# Fitting a nanobody to the strands and loops of a Tim44-like domain

A binding site that mixes exposed strand backbone, greasy side chains and positive charges poses several chemical problems at once. Backbone groups need well-aimed hydrogen bonds, hydrophobic surfaces need a matching shape, and charges need either water or a partner. A nanobody (VHH) of 120 residues faced such a site on a bacterial Tim44-like domain-containing protein.

Target sequence: MRKRALELARSWERELMDLRNQGRRNCIENIALRNTEITEACTEQSQDYITVHVEANLEDFTIDEKSGITVAGSKSDLVDFEEFWTFSRPVGPNRWKLTAVQQP

Starting nanobody: EVQLVESGGGLVQPGGSLRLSCAASGFTIGNYIMAWFRQAPGKEREFVAESVIAALESYGASVVGRFTMSRDDSKNTVYLQMNSLRAEDTAVYYCAANQNYLDSDEFDYWGQGTLVTVSS

The predicted pose of the binder on its target:
């Protein structure tokens, strides 16, 4: 997730800026995790890592903010995706953070 | 329309056990980071447990080894099994939910809390 999170954040930042200039808003809704499966677990340099294979779907659509009309995508069309999410934490009683996202 | 409702709090002796429940409505817990927090009188709210996804949990240092968080997707409910309870575990326990895996420090939805009192 870190790589994917960074890619999504950068992509969303640019995309959100472009949409804002057009008076539009991107909506990603109803994220549904179909399957999650731990595929790797390790500890290196006092950091714990867990990699999870994720299969999911979501709604991805864009609305015109003034009219509320959907101008791209569809609320009724789910977008399927498959990714590997890596969570990490310092060894010990620490919370997991999503630090990398990789595509197959 | 989103609600989190905690239950199972009560009075228990030191060394005892309690199981808290948090029933969710208006969303599916499988899509959320679910967590437990607690707040004792006069203290800041303290992280207790979180489930980032099924089978991936973390615990606060003060409860690790004694508390276990779990999910039951069929009942849309998360649980906190509290064992070997101590007086310092006395607090109002809150359930919380967050859908933003990019920012796990902010929780959008909170329950009303359930009081746990551990006293001899």
């Amino acid at each position: 997730m870190r790589k994917r999170a960074l890619e999504l954040a950068r992509s969303w930042e640019r995309e959100l800026m472009d949409l804002r200039n057009q008076g539009r808003r991107n909506c990603i809704e109803n994220i549904a995790l179909r399957n999650t499966e731990i595929t790797e677990a390790c500890t290196e340099q006092s950091q714990d890592y867990i990699t999870v294979h994720v299969e999911a779907n979501l709604e991805d659509f864009t609305i015109d903010e003034k009219s509320g009309i959907t101008v791209a995508g569809s609320k009724s069309d789910l977008v399927d995706f498959e990714e590997f999410w890596t969570f990490s934490r310092p060894v010990g009683p620490n919370r997991w953070k999503l630090t990398a996202v990789q595509q197959p | 329309e989103v609600q989190l409702v905690e239950s199972g709090g009560g009075l228990v002796q030191p060394g005892g056990s309690l199981r808290l429940s948090c029933a969710a409505s208006g969303f599916t817990i499988g899509n959320y980071i679910m967590a437990w927090f607690r707040q004792a009188p006069g203290k800041e709210r303290e992280f207790v447990a979180e489930s980032v996804i099924a089978a991936l949990e973390s615990y606060g240092a003060s409860v690790v080894g004694r508390f276990t968080m779990s999910r039951d997707d069929s009942k849309n409910t998360v649980y906190l099994q509290m064992n070997s309870l101590r007086a310092e575990d006395t607090a109002v326990y809150y359930c919380a939910a967050n859908q933003n895996y990019l920012d796990s420090d902010e929780f959008d939805y909170w329950g009303q809390g359930t009081l746990v009192t551990v006293s001899s």

All structures here, and all gains, losses and ties, were computed rather than measured. Residues are numbered sequentially along each chain, without an antibody numbering scheme. Every swap was made in the nanobody and compared with the running best, initially the starting design.

In the starting model, CDR1 lay against target residues I31 to L33, and CDR2 covered the target's F87 and W96. CDR3 reached the target's W85 and K97, while CDR2, CDR3 and the framework all met at its R95.

## Round 1: E50D and F107L

With E50D in CDR2 and F107L in CDR3, predicted binding was about unchanged. E50 had both rested against the target's R95 and formed a salt bridge with it. The shorter aspartate kept only the salt bridge. F107 had merely grazed the same arginine, and leucine made no steady contact. Keeping the charge may have been enough, but neither swap was retained.

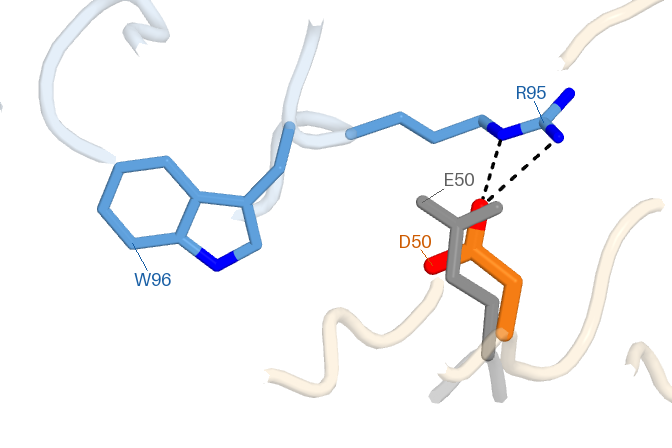
E50D is shown near target R95 and W96, with the old side chain gray, the new one orange and target residues blue. The close-ups each come from a single predicted structure, whose polar contacts are dashed; the description keeps to bonds found in a majority of the models.

## Round 2: G30R and Q99N

The pairing of G30R in CDR1 with Q99N in CDR3 was predicted to strengthen binding. G30 had hardly reached the target's L33, whereas R30 hydrogen-bonded to the backbone of L33 and R34. N99 replaced glutamine's faint contact with hydrogen bonds to the backbone of target N30 and I31. Both swaps plausibly supplied partners for exposed backbone groups, although their contributions could not be separated. The pair entered the running best.

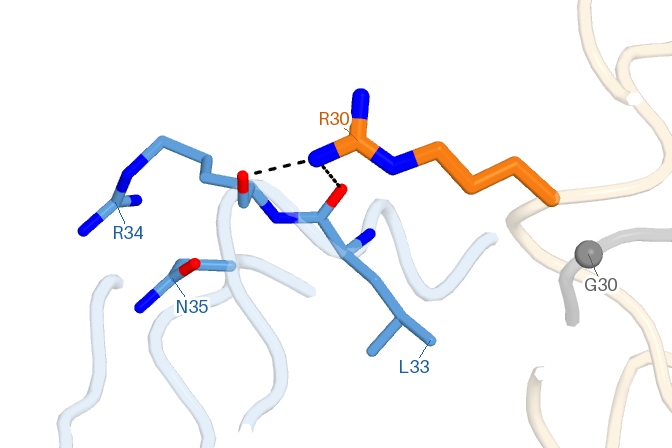
G30R is shown beside target L33, R34 and N35.

## Round 3: S58A and Y101F

S58A in CDR2 and Y101F in CDR3 together came out ahead in the prediction. Each removed a hydroxyl. Position 58 stayed at the fringe of target R89 and N94 to W96. The ring at 101 remained on the target's W85 but exchanged I31 for L33 as a neighbour. Burying a hydroxyl without a partner is costly, so phenylalanine may have suited this greasy patch better, though S58A could also have contributed. Both were carried forward.

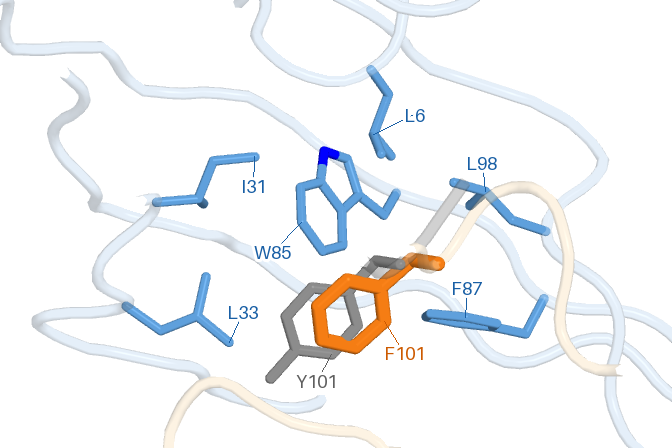
Y101F is shown among target L6, I31, L33, W85, F87 and L98.

## Round 4: A55G

A55G in CDR2 made no appreciable difference to predicted binding. Alanine and glycine both only brushed the target's I38, so the methyl group apparently contributed little. The running best kept alanine.

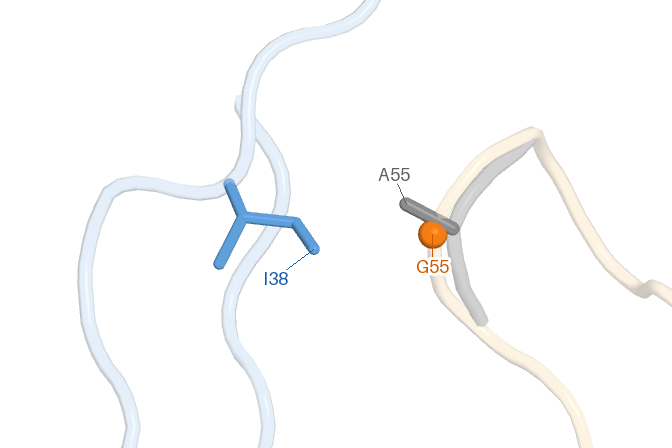
A55G is shown next to target I38.

## Round 5: V52G and S104Y

Combining V52G in CDR2 with S104Y in CDR3 left the nanobody far less likely to bind, by the model. Its V52 had nestled against target F87 and W96, and the backbone of S104 had hydrogen-bonded to target R95. The variant could not be placed reliably, so its contacts were unknown. Glycine may have left a hydrophobic gap, or tyrosine may have crowded the interface. Both swaps were dropped.

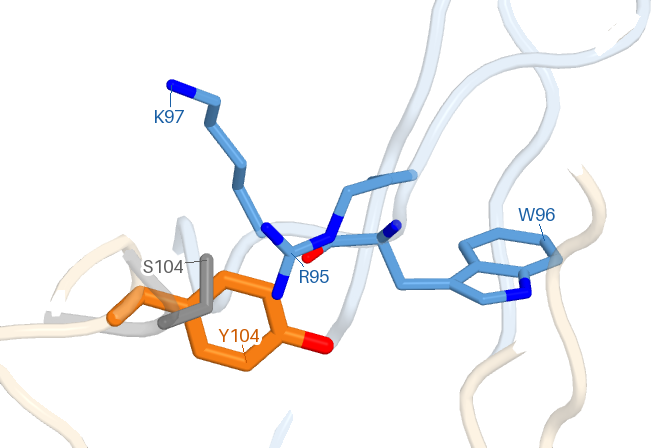
S104Y is shown on the earlier design's pose, near target R95, W96 and K97.

## Round 6: F101L and F107Y

The CDR3 swaps F101L and F107Y were predicted to weaken binding greatly. Leucine still touched target L33 and W85, and Y107 turned a marginal contact with target R95 into a hydrogen bond. Elsewhere, however, the nanobody's E50 lost its packing against R95 and its hydrogen bond to the target's W96 backbone, while D105 lost its salt bridge with R95. The new hydroxyl may have disturbed this network, or leucine may have filled its patch less well than a ring. The running best stood.

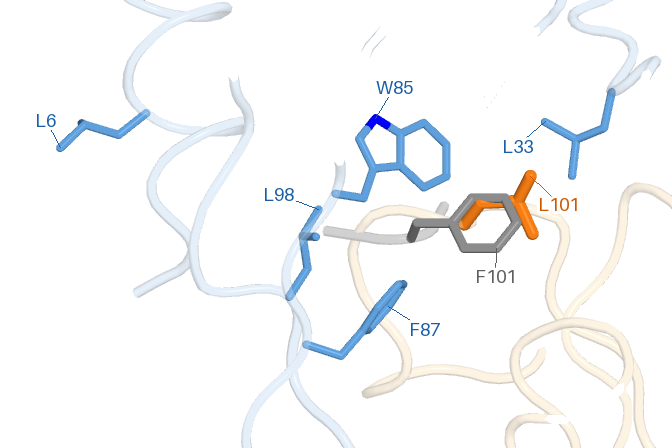
F101L is shown among target L6, L33, W85, F87 and L98.

## Round 7: N99R

For N99R in CDR3, the prediction was essentially a tie. N99 only skimmed the target's I31 in this comparison, and arginine leaned against the target's N30. The position evidently had room for a long polar side chain but gained nothing from it, and asparagine stayed.

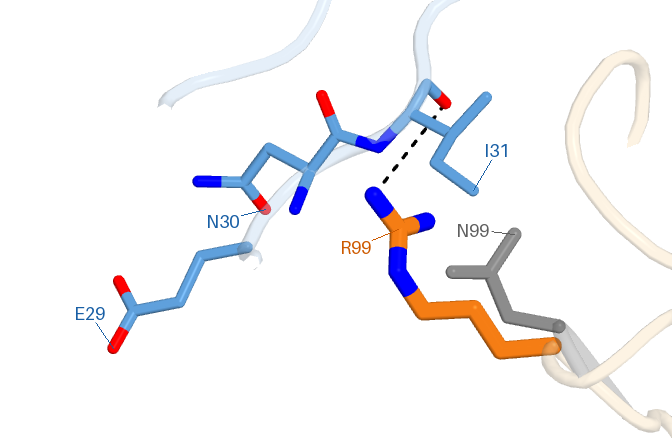
N99R is shown beside target E29, N30 and I31.

## Round 8: R30W and D105Q

The variant carrying R30W in CDR1 and D105Q in CDR3 was predicted to bind much more weakly. Tryptophan preserved the hydrogen bond to the target's L33 backbone. Neutral glutamine gave up aspartate's salt bridge with target R95 and found no lasting contact. Removing an acid beside a basic patch was a plausible cause, but the bulky tryptophan could not be excluded. Neither swap was kept.

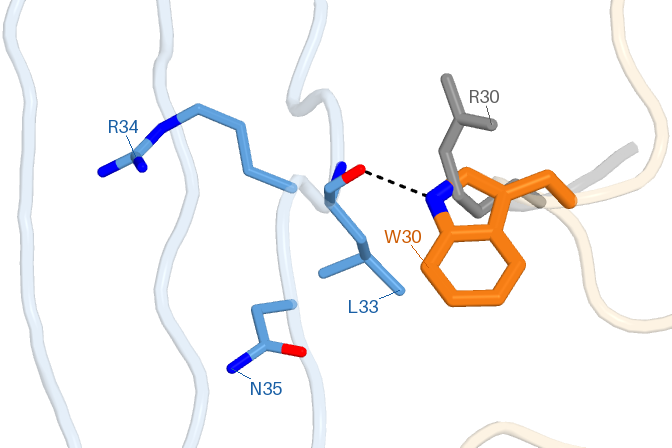
R30W is shown beside target L33, R34 and N35.

## Round 9: L102Y

With L102Y alone in CDR3, the nanobody was predicted to bind more tightly. Leucine had lain against target A9 and L98, whereas tyrosine covered L98 and V101. The broader ring probably fitted this hydrophobic surface better. The gain came despite the loss of the salt bridge between the nanobody's D105 and target R95, suggesting that this particular pairing was dispensable. Y102 joined the running best.

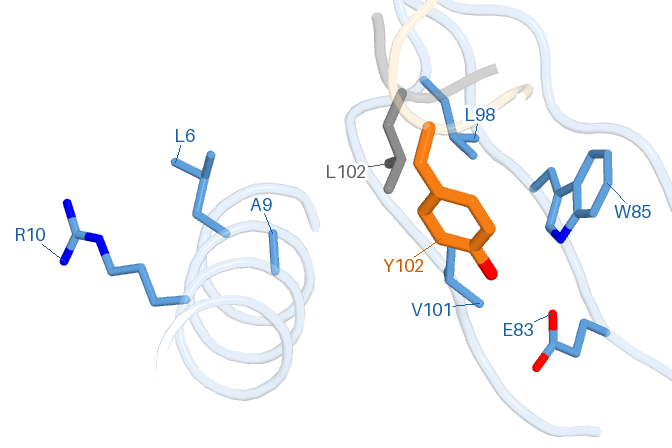
L102Y is shown among target L6, A9, R10, E83, W85, L98 and V101.

## Round 10: A55G

A55G, now tried alongside Y102, finished level in the prediction. As in round 4, either residue made only glancing contact with target I38, consistent with a peripheral position. Alanine remained.

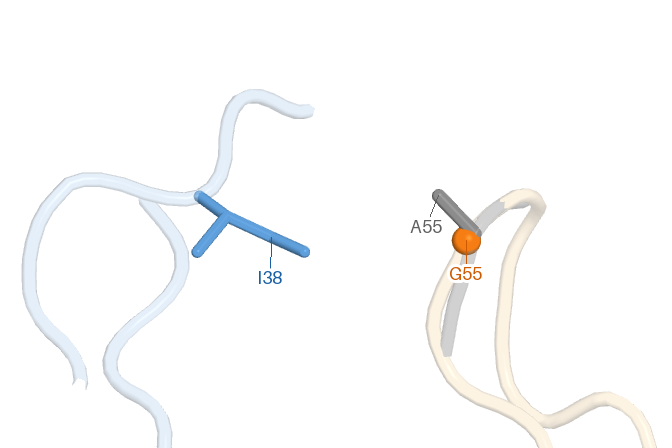
A55G is shown near target I38.

## Round 11: A58S and F101Y

Restoring the original residues with A58S and F101Y put the design behind in the prediction. Position 58 stayed marginal, while the ring at 101 moved from target L33 back to I31, still touching W85. The nanobody's V52 also lost contact with target W96, and its F107 with R95. This mirrored round 3, again without separating the two hydroxyls. The running best kept A58 and F101.

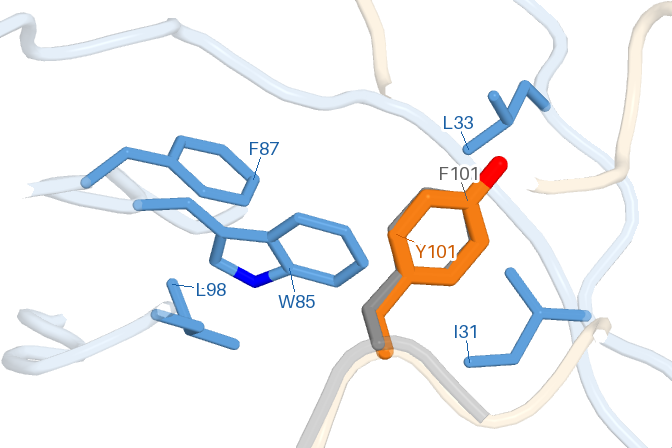
F101Y is shown among target I31, L33, W85, F87 and L98.

## Round 12: I53M and S104A

Predicted binding held roughly steady with I53M in CDR2 and S104A in CDR3. I53 had touched the target's V52, and flexible methionine also reached its T36, W85 and F87. A104 kept the hydrogen bond to target R95, which came from the main chain and needed no serine hydroxyl. Meanwhile, the nanobody's D105 switched from target K97 to R95, and F107 slipped off R95. Wider contact brought no net benefit, and the swaps were set aside.

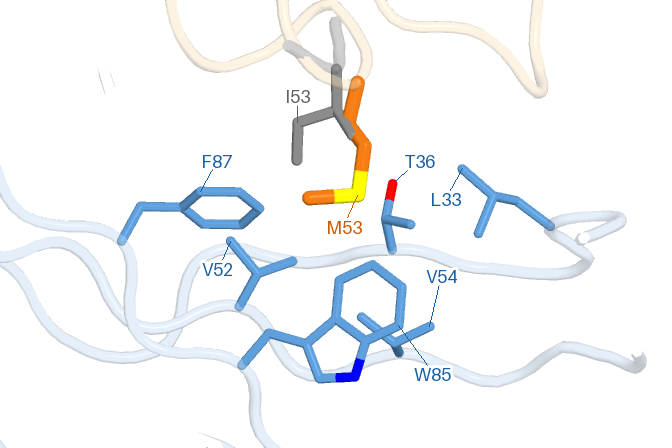
I53M is shown among target L33, T36, V52, V54, W85 and F87.

## Round 13: E57Y and F101Y

E57Y in CDR2, together with F101Y, was predicted to weaken binding. Position 57 kept its main-chain hydrogen bond to target W96, while Y101 held on to target W85 but lost L33. The nanobody's I53 gained contact with target L33, W85 and F87, and F107 left R95. Tyrosine at 101 had now lost L33 in two trailing variants, which pointed toward its hydroxyl, though the swap was never tested alone. The running best was unchanged.

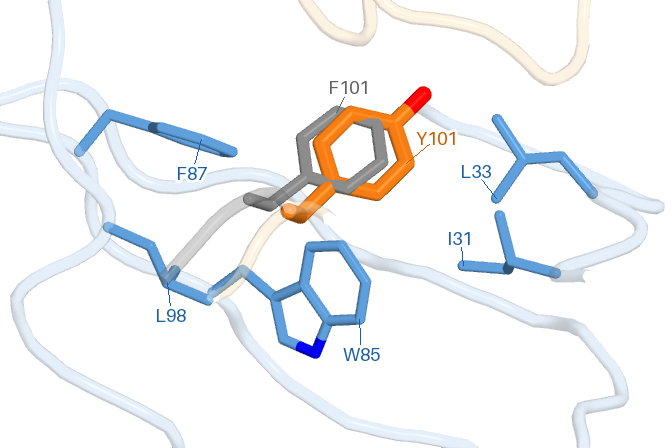
F101Y is shown with target I31, L33, W85, F87 and L98.

## Round 14: N99F

N99F made the nanobody less likely to bind, by the model. Asparagine had hydrogen-bonded to the target's I31 backbone, whereas phenylalanine found no stable contact. New contacts from Y102 to target A9 and from D105 to target R95 did not compensate. Since arginine had been tolerated, position 99 seemed to prefer polar side chains. N99 was retained.

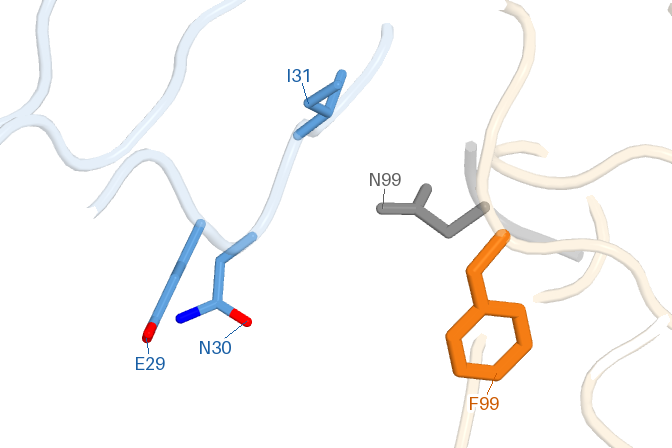
N99F is shown beside target E29, N30 and I31.

## Round 15: E50S

E50S came out behind in the prediction. Glutamate had packed against target R95, paired with its charge and hydrogen-bonded to the W96 backbone. Short, neutral serine did none of this. The nanobody's F37 picked up contact with R95, but S104 and F107 lost theirs. Given aspartate's showing in round 1, a negative charge here probably helped organize the surroundings of the arginine. E50 stayed.

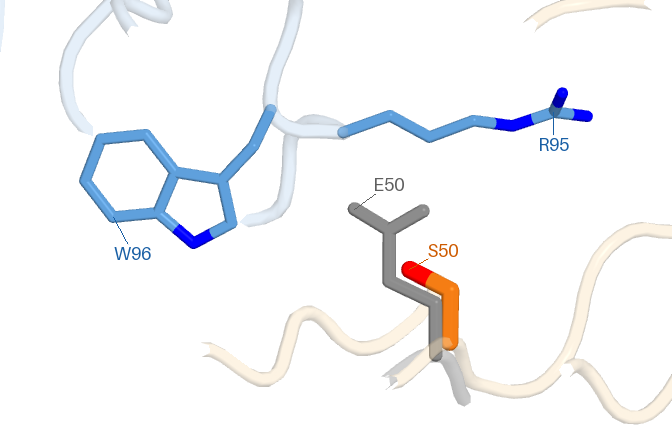
E50S is shown near target R95 and W96.

## Round 16: N31L and S104V

With N31L in CDR1 and S104V in CDR3, the design was predicted to bind far more weakly. N31 had rested on target A32 and hydrogen-bonded to the L33 backbone. Leucine touched both residues but could not supply that bond. V104 kept its main-chain bond to target R95, and D105 gained a salt bridge there. However, N99 lost its bond to the target's I31 backbone, and F107 its contact with R95. A loosened hold on the target backbone was a plausible cause, though valine's branching might also have mattered. Both swaps were discarded.

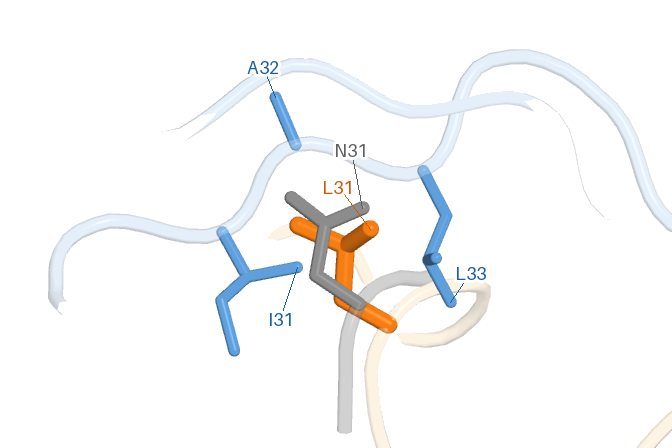
N31L is shown beside target I31, A32 and L33.

## Round 17: N31T and S104R

N31T with S104R fell far behind in the prediction. Threonine touched target L33 without asparagine's hydrogen bond, and R30 and N99 lost their bonds to the backbone of target R34 and I31, respectively. R104 kept the main-chain bond to target R95, added a bond to the W96 backbone and lay against K97, while F101 reached target L98. D105, though, lost its salt bridge with K97. The damage resembled that in round 16, casting suspicion on the loss of N31, but extra positive charge beside a basic patch may also have hurt. Neither swap was adopted.

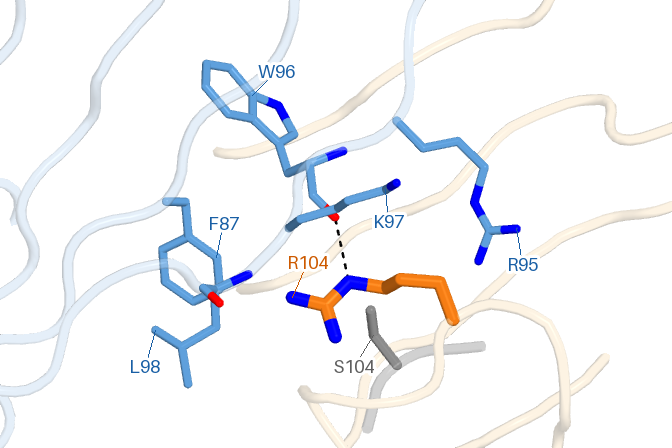
S104R is shown among target F87, R95, W96, K97 and L98.

## The final design

The best design overall came from round 9 and carried G30R, S58A, Q99N, Y101F and L102Y. It was predicted to bind much more tightly than the starting nanobody, with moderate confidence in the modelled interface.

Final nanobody: EVQLVESGGGLVQPGGSLRLSCAASGFTIRNYIMAWFRQAPGKEREFVAESVIAALEAYGASVVGRFTMSRDDSKNTVYLQMNSLRAEDTAVYYCAANNNFYDSDEFDYWGQGTLVTVSS

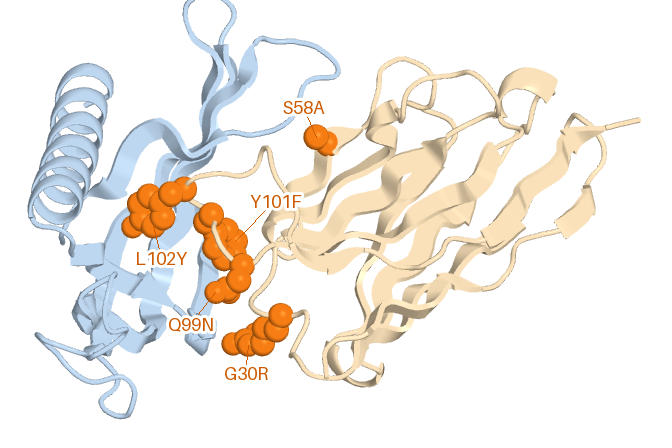
The whole final complex is shown with the target pale blue, the nanobody pale orange and the side chains that differ from the start as orange spheres.

## What this target wants from a binder

Along the target backbone from N30 to R34, the predictions favored polar side chains able to hydrogen-bond, supplied by the nanobody's R30, N31 and N99. Phenylalanine at 99 was disfavored, as were both variants that replaced N31.

On the hydrophobic surface, they favored F101 against target L33 and W85, and Y102 against target L98 and V101. The nanobody's V52 and L56 covered target F87 and W96. Variants with glycine at 52, or with leucine or a restored tyrosine at 101, fared worse, although each carried another swap.

Around target R95 and K97, the predictions favored acids at binder positions 50 and 105, with the clearest evidence at 50. Positions 57 and 104 bonded through their main chains, and small serine or alanine looked safest at 104. The changes to avoid, on these predictions, were those that removed the acids or traded backbone hydrogen bonds for bulk, even when they added contacts elsewhere.